Shaping an antibody against an acyl carrier protein

The target is an acyl carrier protein from Actinomycetes, a type of small protein that shuttles growing acyl chains between enzymes. The site spans helices and loops, with a hydrophobic patch bordered by a polar edge and an acidic stretch.

Target sequence: MSTDTIEAVRGVVAQHAALERDPATLAPDDDLFDAGMTSHRSVNLMMALEEELDVEFPDSALTRETFTSLRSIATAVDQVRG

Starting antibody Fv: VH: EVQLVQSGAEVKKPGESLKISCKGSGYTFTDYFLSWVRQMPGKGLEWMGFIALDDYDINYAPSFQGQVTISADKSISTAYLQWSSLKASDTAMYYCARPENLVTPNRLDSWGQGTLVTVSS VL: DIQMTQSPSSLSASVGDRVTITCRASQSIRSRLAWYQQKPGKAPKLLIYAASNLESGVPSRFSGSGSGTDFTLTISSLQPEDFATYYCQQERQPPATFGQGTKVEIK

Structure prediction before any mutation:
């Protein structure tokens, strides 16, 4: 379940985060800010995740910690899905 | 306590340049965006854009792109709004504002007191 | 850009009245709507975020509701300090856009 969500997140990152590094090369726990994530890119990614995955993140999930890795994002997505 | 303190009121003539400032305190300045909002006399609020203070990336509202310059100096916790050549239509109150958290740049929970800019012949 | 249409543009009310202001978005913004209060000569103050959550320190007589495109701000019993202009603002995506405002005046 979390693994399927990680791959969905990877797909959204590939389409919308504009990272220089190929998202296919990211391990689930790799630090996205080391891979070129910025505060502005994380806002764009948040909006894309909500649209593509049809979720709405609670305010508590809108943190730098949440957007640090594919796994942390996927965990937040799983927590909002019923 | 989060505080945003703006520079004082300005009276200018058309064609003059101007740079107004917004100094943040009571929080880690570089952890947040900073936004500028215009309010023309008797009118509503218009979002002008934000600057991300971690890398100075700027997002302008389309109608303000090329009309103003947003910038910052994080060493003194200060953001700026500047015009190279003022027009009478630039007469307005200008607010700086900080969003509530790092990924919701549009939700503005802290506001400066405003800077009144008057541009007249 | 997401257009925000606010109504009414002004209203007159008495202390103790229930006041309702509406806001409509040109496309779905889910629950991403904020309400601000502005008094003359002062900066706007955030009242409600995410359509229905009260900002810290805001009196409980203020409430917000709605999702999608239609939103409402309600003041259950108007107090003297509530005479101000109220703005809705979509917080879904940049550029941030505001309604044109609703001026609440004393009758």
């Amino acid at each position: 379940m979390s693994t399927d969500t990680i791959e969905a997140v990877r797909g959204v990152v590939a389409q919308h985060a504009a990272l220089e590094r190929d998202p296919a090369t990211l391990a689930p726990d790799d630090d996205l800010f080391d891979a070129g994530m910025t505060s502005h890119r994380s806002v764009n990614l948040m909006m894309a995740l909500e649209e593509e995955l049809d979720v709405e993140f609670p305010d508590s999930a809108l943190t730098r910690e949440t957007f640090t890795s594919l796994r942390s994002i996927a965990t937040a997505v799983d927590q909002v899905r019923g | 306590e989060v505080q945003l303190v703006q520079s004082g009121a300005e009276v200018k003539k058309p064609g003059e340049s101007l740079k107004i400032s917004c100094k943040g305190s009571g929080y880690t300045f570089t952890d947040y965006f900073l936004s500028w909002v215009r309010q023309m006399p008797g009118k509503g609020l218009e979002w002008m854009g934000f600057i991300a203070l971690d890398d100075y990336d700027i997002n302008y509202a389309p109608s303000f792109q090329g009309q103003v310059t947003i910038s910052a100096d994080k060493s003194i916790s200060t953001a700026y709004l500047q015009w190279s050549s003022l027009k009478a239509s630039d007469t307005a109150m200008y607010y700086c504002a900080r969003p509530e958290n790092l990924v919701t740049p549009n939700r503005l929970d802290s506001w400066g007191q405003g800077t009144l800019v008057t541009v007249s012949s | 850009d997401i257009q925000m249409t606010q109504s009414p543009s002004s209203l007159s009310a008495s202390v103790g009245d229930r006041v309702t202001i509406t806001c409509r978005a040109s496309q779905s913004i889910r629950s991403r709507l904020a309400w601000y209060q502005q008094k003359p000569g002062k900066a706007p103050k955030l009242l409600i975020y995410a359509a229905s959550n009260l900002e810290s320190g805001v009196p409980s007589r203020f409430s917000g509701s709605g999702s999608g495109t239609d939103f409402t701000l309600t003041i259950s019993s108007l107090q003297p300090e509530d005479f101000a202009t109220y703005y809705c603002q979509q917080e879904r995506q940049p550029p941030a856009t505001f309604g044109q405002g609703t001026k609440v005046e004393i009758k």

All structures and binding effects here are computed estimates that only experiments could confirm. Residues are numbered sequentially along each chain, not by an antibody convention.

At the start, heavy-chain CDR-H2 meets target T38, S39 and H40, while CDR-H3 rests against target V43, L62 and F67. Light-chain arginines pair with target E50 and D54. Each trial makes one change to the working design, the best so far, and is compared with it.

1. Is heavy-chain L102D deleterious to binding? No, it is predicted to be neutral. The CDR-H3 leucine rests against target R64, whereas aspartate only grazes R64 and L62, forming no salt bridge despite its charge. Heavy-chain F33 gains contact with target H40. The leucine's packing appears dispensable, but with no net gain the working design keeps it.

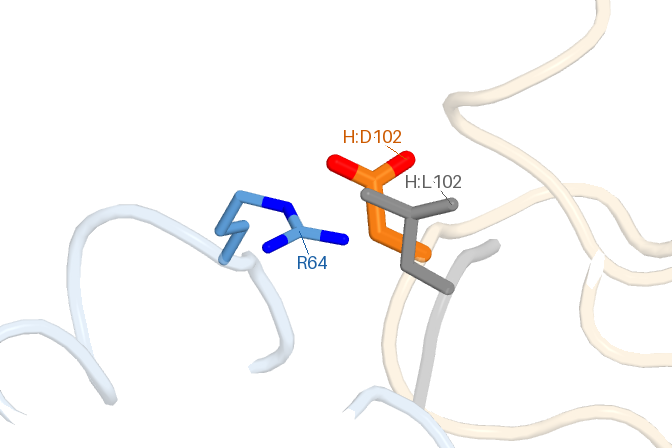
Heavy-chain L102D beside target R64, with the old side chain gray, the new one orange and the target blue. In every panel, a dashed line is a polar contact in that particular model; only those that persist from model to model count as bonds in the text.

2. Does binding rise after heavy-chain Y32H? No, predicted binding stays flat. Neither ring at this CDR-H1 position touches the target steadily, which may explain the tolerance. Heavy-chain F50 loses contact with target H40, and heavy-chain D54 loses its hydrogen bond to the target S39 backbone, without evident cost. Tyrosine stays.

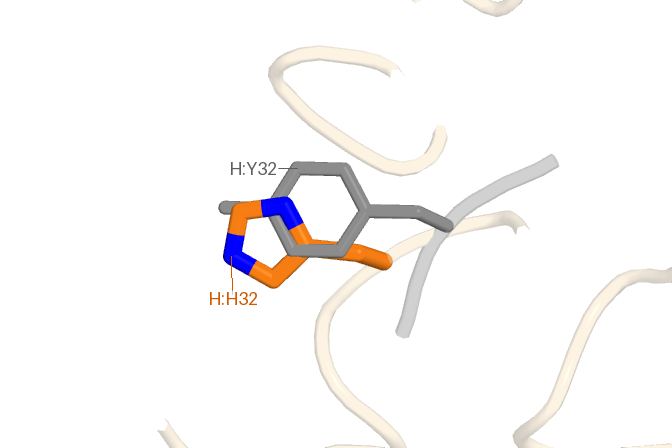
Heavy-chain Y32H, with no target residue near enough to draw.

3. Would dropping heavy-chain D55E mean missing a better binder? No, it is expected to bind about the same. Both acids lie against target T38 from CDR-H2. Heavy-chain D54 adds packing against target S39, while heavy-chain N59 loses its hydrogen bond to target H40. A longer side chain of the same charge seems acceptable here, and the working design is unchanged.

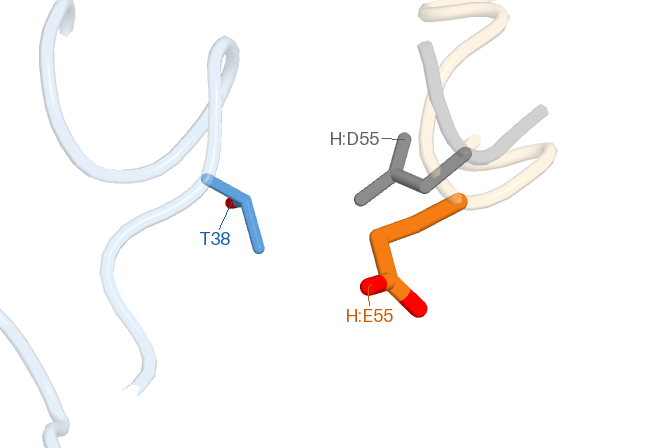
Heavy-chain D55E beside target T38.

4. Does heavy-chain V103L help, hurt or make no difference? It helps predicted binding. Valine in CDR-H3 reaches target L62 and F67; leucine keeps these and extends to target S42, V43, M46 and T63. Its extra carbon probably fills the hydrophobic patch more completely, shielding more nonpolar surface from water. Heavy-chain D54 and L102 also settle against target S39, and target H40 gains contact with heavy-chain F33 while losing its hydrogen bond to heavy-chain N59. V103L joins the working design.

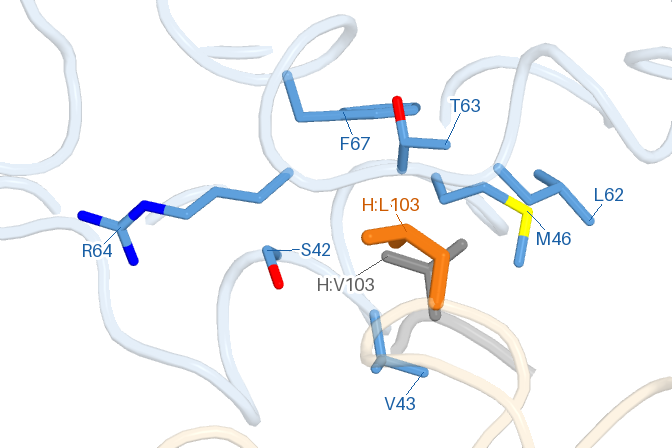
Heavy-chain V103L among target S42, V43, M46, L62, T63, R64 and F67.

5. Would the antibody bind better or worse after heavy-chain D54E? Worse, by prediction. The CDR-H2 aspartate nestles against target S39 and hydrogen-bonds to its backbone and side chain. Glutamate trades all this for a salt bridge with target R64. Heavy-chain F50, L102 and L103 also lose contact with target H40, S39 and M46, respectively. The longer acid probably cannot match the geometry at the serine, and the new charge pair does not appear to compensate. Aspartate stays.

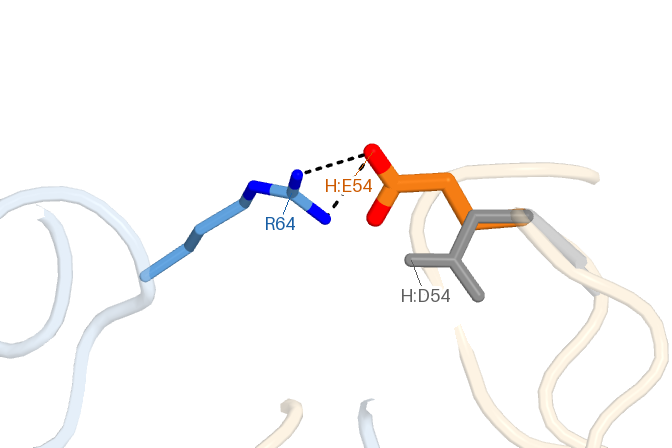
Heavy-chain D54E near target R64, with the old binder overlaid on the new pose.

6. Is heavy-chain F50R deleterious to binding? No, it is computed to be advantageous. Phenylalanine in CDR-H2 leans on target H40, while arginine merely brushes target V43, so its own contacts do not explain the gain. Nearby, heavy-chain D55 gains hydrogen bonds to target T38 and H40, as that histidine loses its hydrogen bond to heavy-chain D57 and its packing with heavy-chain N59. Light-chain R30 swaps a hydrogen bond to the target E50 backbone for a salt bridge with its side chain. The benefit may come from this rearranged polar network. F50R is carried forward.

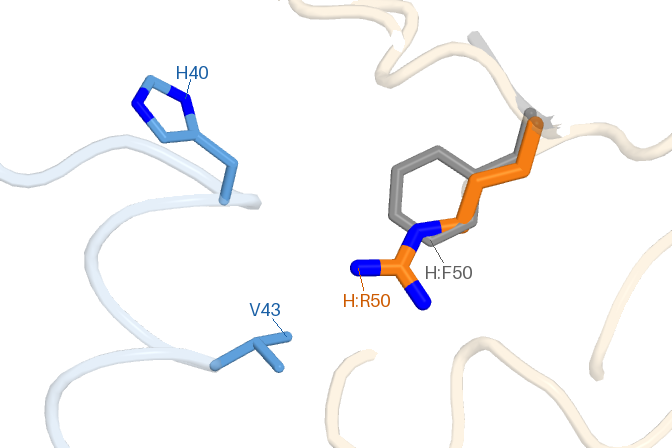
Heavy-chain F50R with target H40 and V43.

7. Does binding rise after heavy-chain D54N? No, predicted binding falls sharply. Asparagine keeps a hydrogen bond to the target S39 side chain but loses aspartate's backbone bond and packing there. Heavy-chain D55 loses its hydrogen bonds to target T38 and H40, and heavy-chain L102 leaves target R64. The earlier contacts of heavy-chain D57 and N59 with target H40 return, as does that of light-chain R30 with the target E50 backbone. Together with trial 5, this suggests that the position needs both short reach and negative charge. The change is discarded.

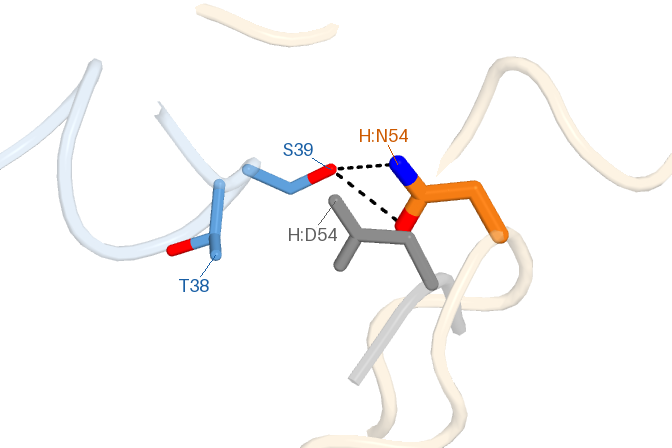
Heavy-chain D54N beside target T38 and S39.

8. Would leaving out heavy-chain L102I mean missing a better binder? No, modelled binding is about the same. Leucine touches target S39 and R64, and isoleucine touches target S39 and the target's own F33. Heavy-chain L103 loses contact with target S42 and V43, and light-chain R32 loses a salt bridge to target E56. As in trial 1, the exact side chain seems to matter little, and leucine remains.

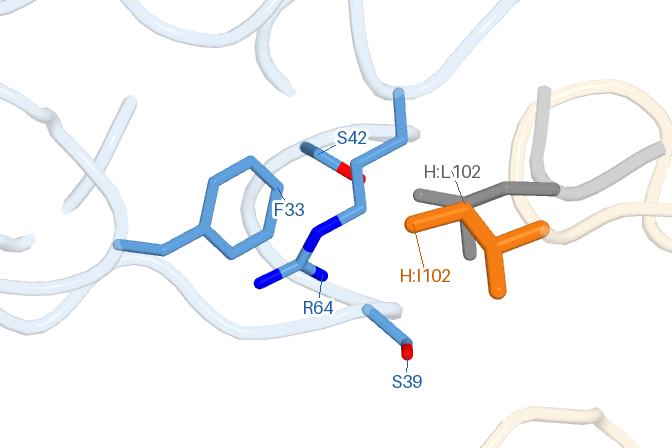
Heavy-chain L102I among target F33, S39, S42 and R64.

9. How does heavy-chain D55N rate: helpful, harmful or neutral? It hurts predicted binding. In the working design, this aspartate lies against target T38 and hydrogen-bonds to both it and target H40, but asparagine hardly reaches the threonine. Heavy-chain N59 regains bonding and packing with target H40, and light-chain R92 gains a salt bridge to target E51, apparently too little to compensate. Since glutamate is tolerated in trial 3, albeit in an earlier design, the charge is probably what counts. Aspartate is retained.

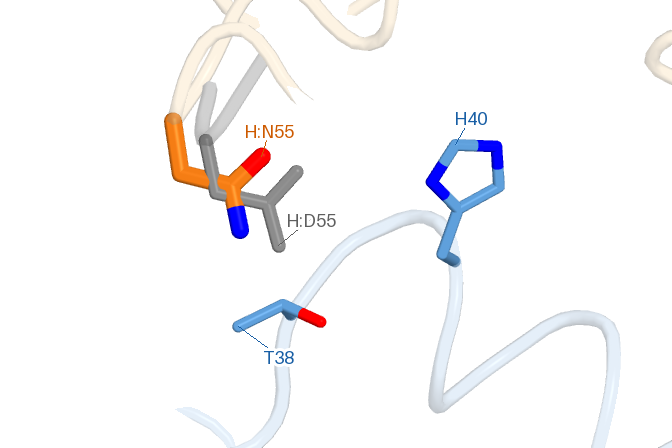
Heavy-chain D55N beside target T38 and H40.

10. Would binding be better or worse after heavy-chain T104I? Better, according to the prediction. Both CDR-H3 residues sit against target L62, but isoleucine replaces a hydroxyl with hydrocarbon, plausibly a better match for leucine. Light-chain S31 gains a hydrogen bond to target E56, light-chain R32 packs against that glutamate, and light-chain R30 trades its salt bridge with target E50 for a backbone hydrogen bond. Heavy-chain L102 and L103 let go of target R64 and M46, respectively. T104I enters the working design.

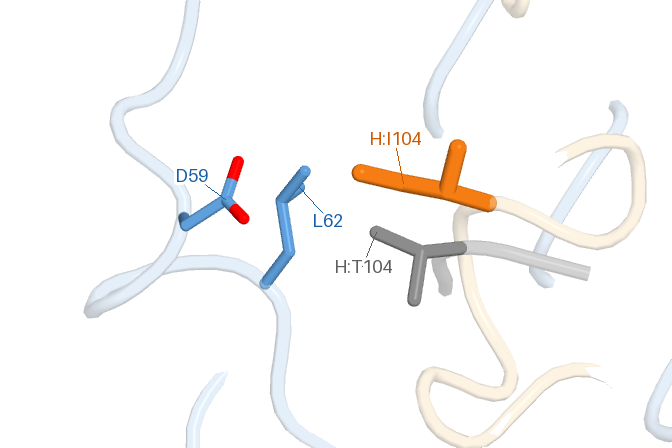
Heavy-chain T104I with target D59 and L62.

11. Is heavy-chain P105L deleterious to binding? Yes, it is predicted to be. Proline and leucine both contact target V43. Heavy-chain L102 regains target R64, and light-chain R32 loses its packing against target E56. These shifts do not clearly explain the decline; proline's rigid ring may help hold CDR-H3 in shape. The working design keeps proline.

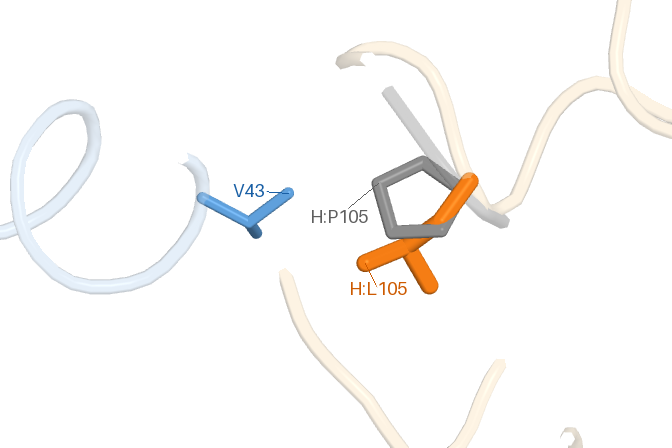
Heavy-chain P105L beside target V43.

12. Does binding rise after light-chain R32K? No, computed binding stays level. The CDR-L1 arginine forms salt bridges with target E50 and E56 and a hydrogen bond to the target F57 backbone. Lysine retains the E50 bridge and the packing against E56 but loses the other bonds. A positive charge facing this acidic stretch may be enough. Arginine stays.

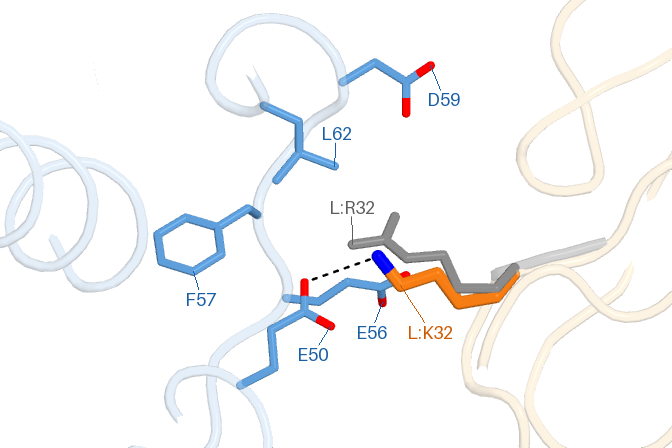
Light-chain R32K among target E50, E56, F57, D59 and L62.

13. Would setting aside light-chain Y49F mean missing a better binder? No, it is predicted to bind much the same. This framework residue only skims target D59 with or without its hydroxyl, so that group probably contributes little. The working design is unchanged.

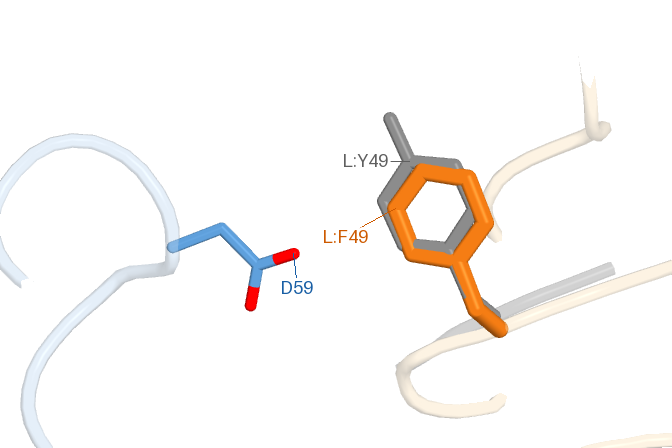
Light-chain Y49F near target D59.

14. Does heavy-chain N101G help, hurt or leave binding alone? It is expected to hurt. The CDR-H3 asparagine hydrogen-bonds to the target L62 backbone, whereas glycine makes no lasting contact. Heavy-chain L103 exchanges target V43 for M46, and light-chain R32 gains a salt bridge to target D59 while losing its packing against target E56. The missing hydrogen bond and glycine's flexibility could both loosen the loop. Asparagine is kept.

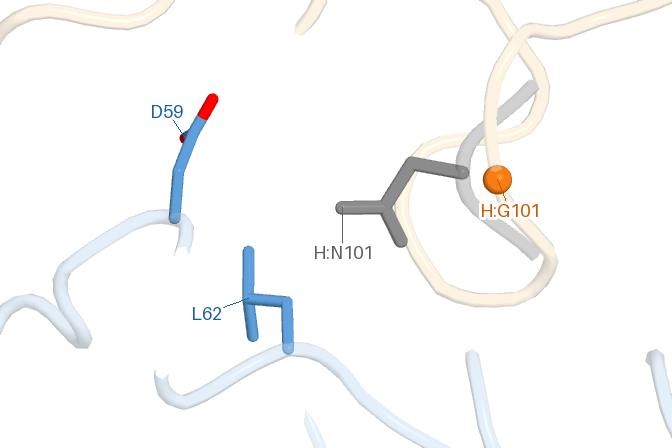
Heavy-chain N101G with target D59 and L62.

15. Would the antibody bind better or worse after heavy-chain I104M? Neither; predicted binding is similar. Methionine rests against target L62 just as isoleucine does. Read alongside trial 10, this suggests that hydrophobic character matters more here than branching. Isoleucine remains.

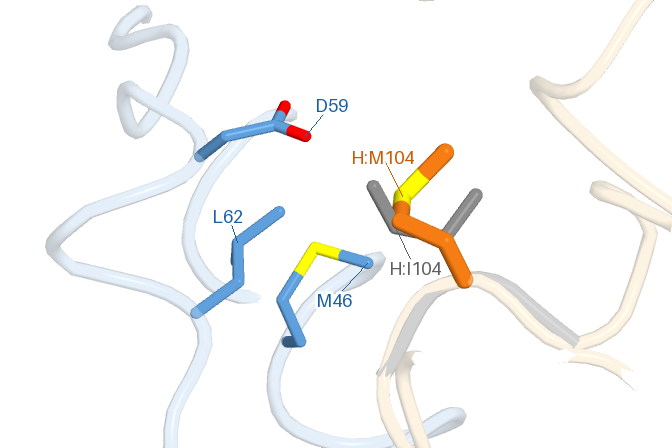
Heavy-chain I104M among target M46, D59 and L62.

The best design combines heavy-chain F50R, V103L and T104I. It is predicted to bind far better than the starting antibody, and its interface is modelled with confidence.

Final sequences: VH: EVQLVQSGAEVKKPGESLKISCKGSGYTFTDYFLSWVRQMPGKGLEWMGRIALDDYDINYAPSFQGQVTISADKSISTAYLQWSSLKASDTAMYYCARPENLLIPNRLDSWGQGTLVTVSS VL: DIQMTQSPSSLSASVGDRVTITCRASQSIRSRLAWYQQKPGKAPKLLIYAASNLESGVPSRFSGSGSGTDFTLTISSLQPEDFATYYCQQERQPPATFGQGTKVEIK

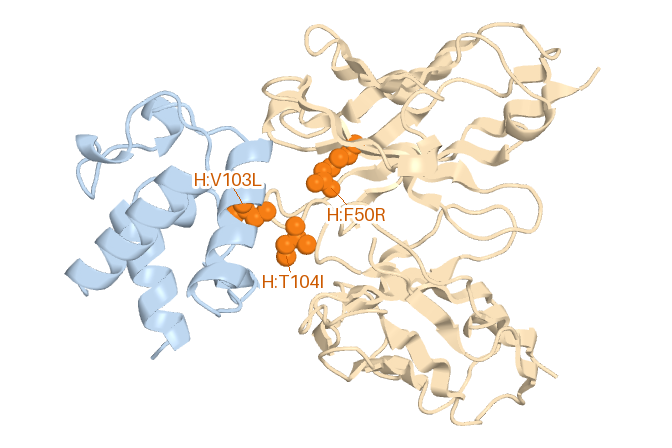
The final complex, with the target pale blue, the binder pale orange and the side chains that differ from the start as orange spheres.

At the target's hydrophobic patch, the predictions favor leucine over valine at heavy-chain 103, reaching target V43, L62 and F67, and isoleucine or methionine at heavy-chain 104 against target L62. They favor keeping heavy-chain N101 for its bond to the target backbone and heavy-chain P105, possibly for loop shape. Heavy-chain 102 is more permissive.

At the polar edge, they favor aspartate at heavy-chain 54 against target S39 and an acid at heavy-chain 55 beside target T38 and H40, with arginine at heavy-chain 50 perhaps helping indirectly. Along the acidic stretch, light-chain R30, R32 and R92 supply positive charge to target E50, E51, D54 and E56, and lysine also serves at light-chain 32.

The predictions argue most strongly against neutralizing heavy-chain D54. They also disfavor lengthening it, neutralizing heavy-chain D55, or placing glycine at heavy-chain 101 or leucine at heavy-chain 105. A new salt bridge is no assurance of better predicted binding when it comes at the cost of well-placed hydrogen bonds.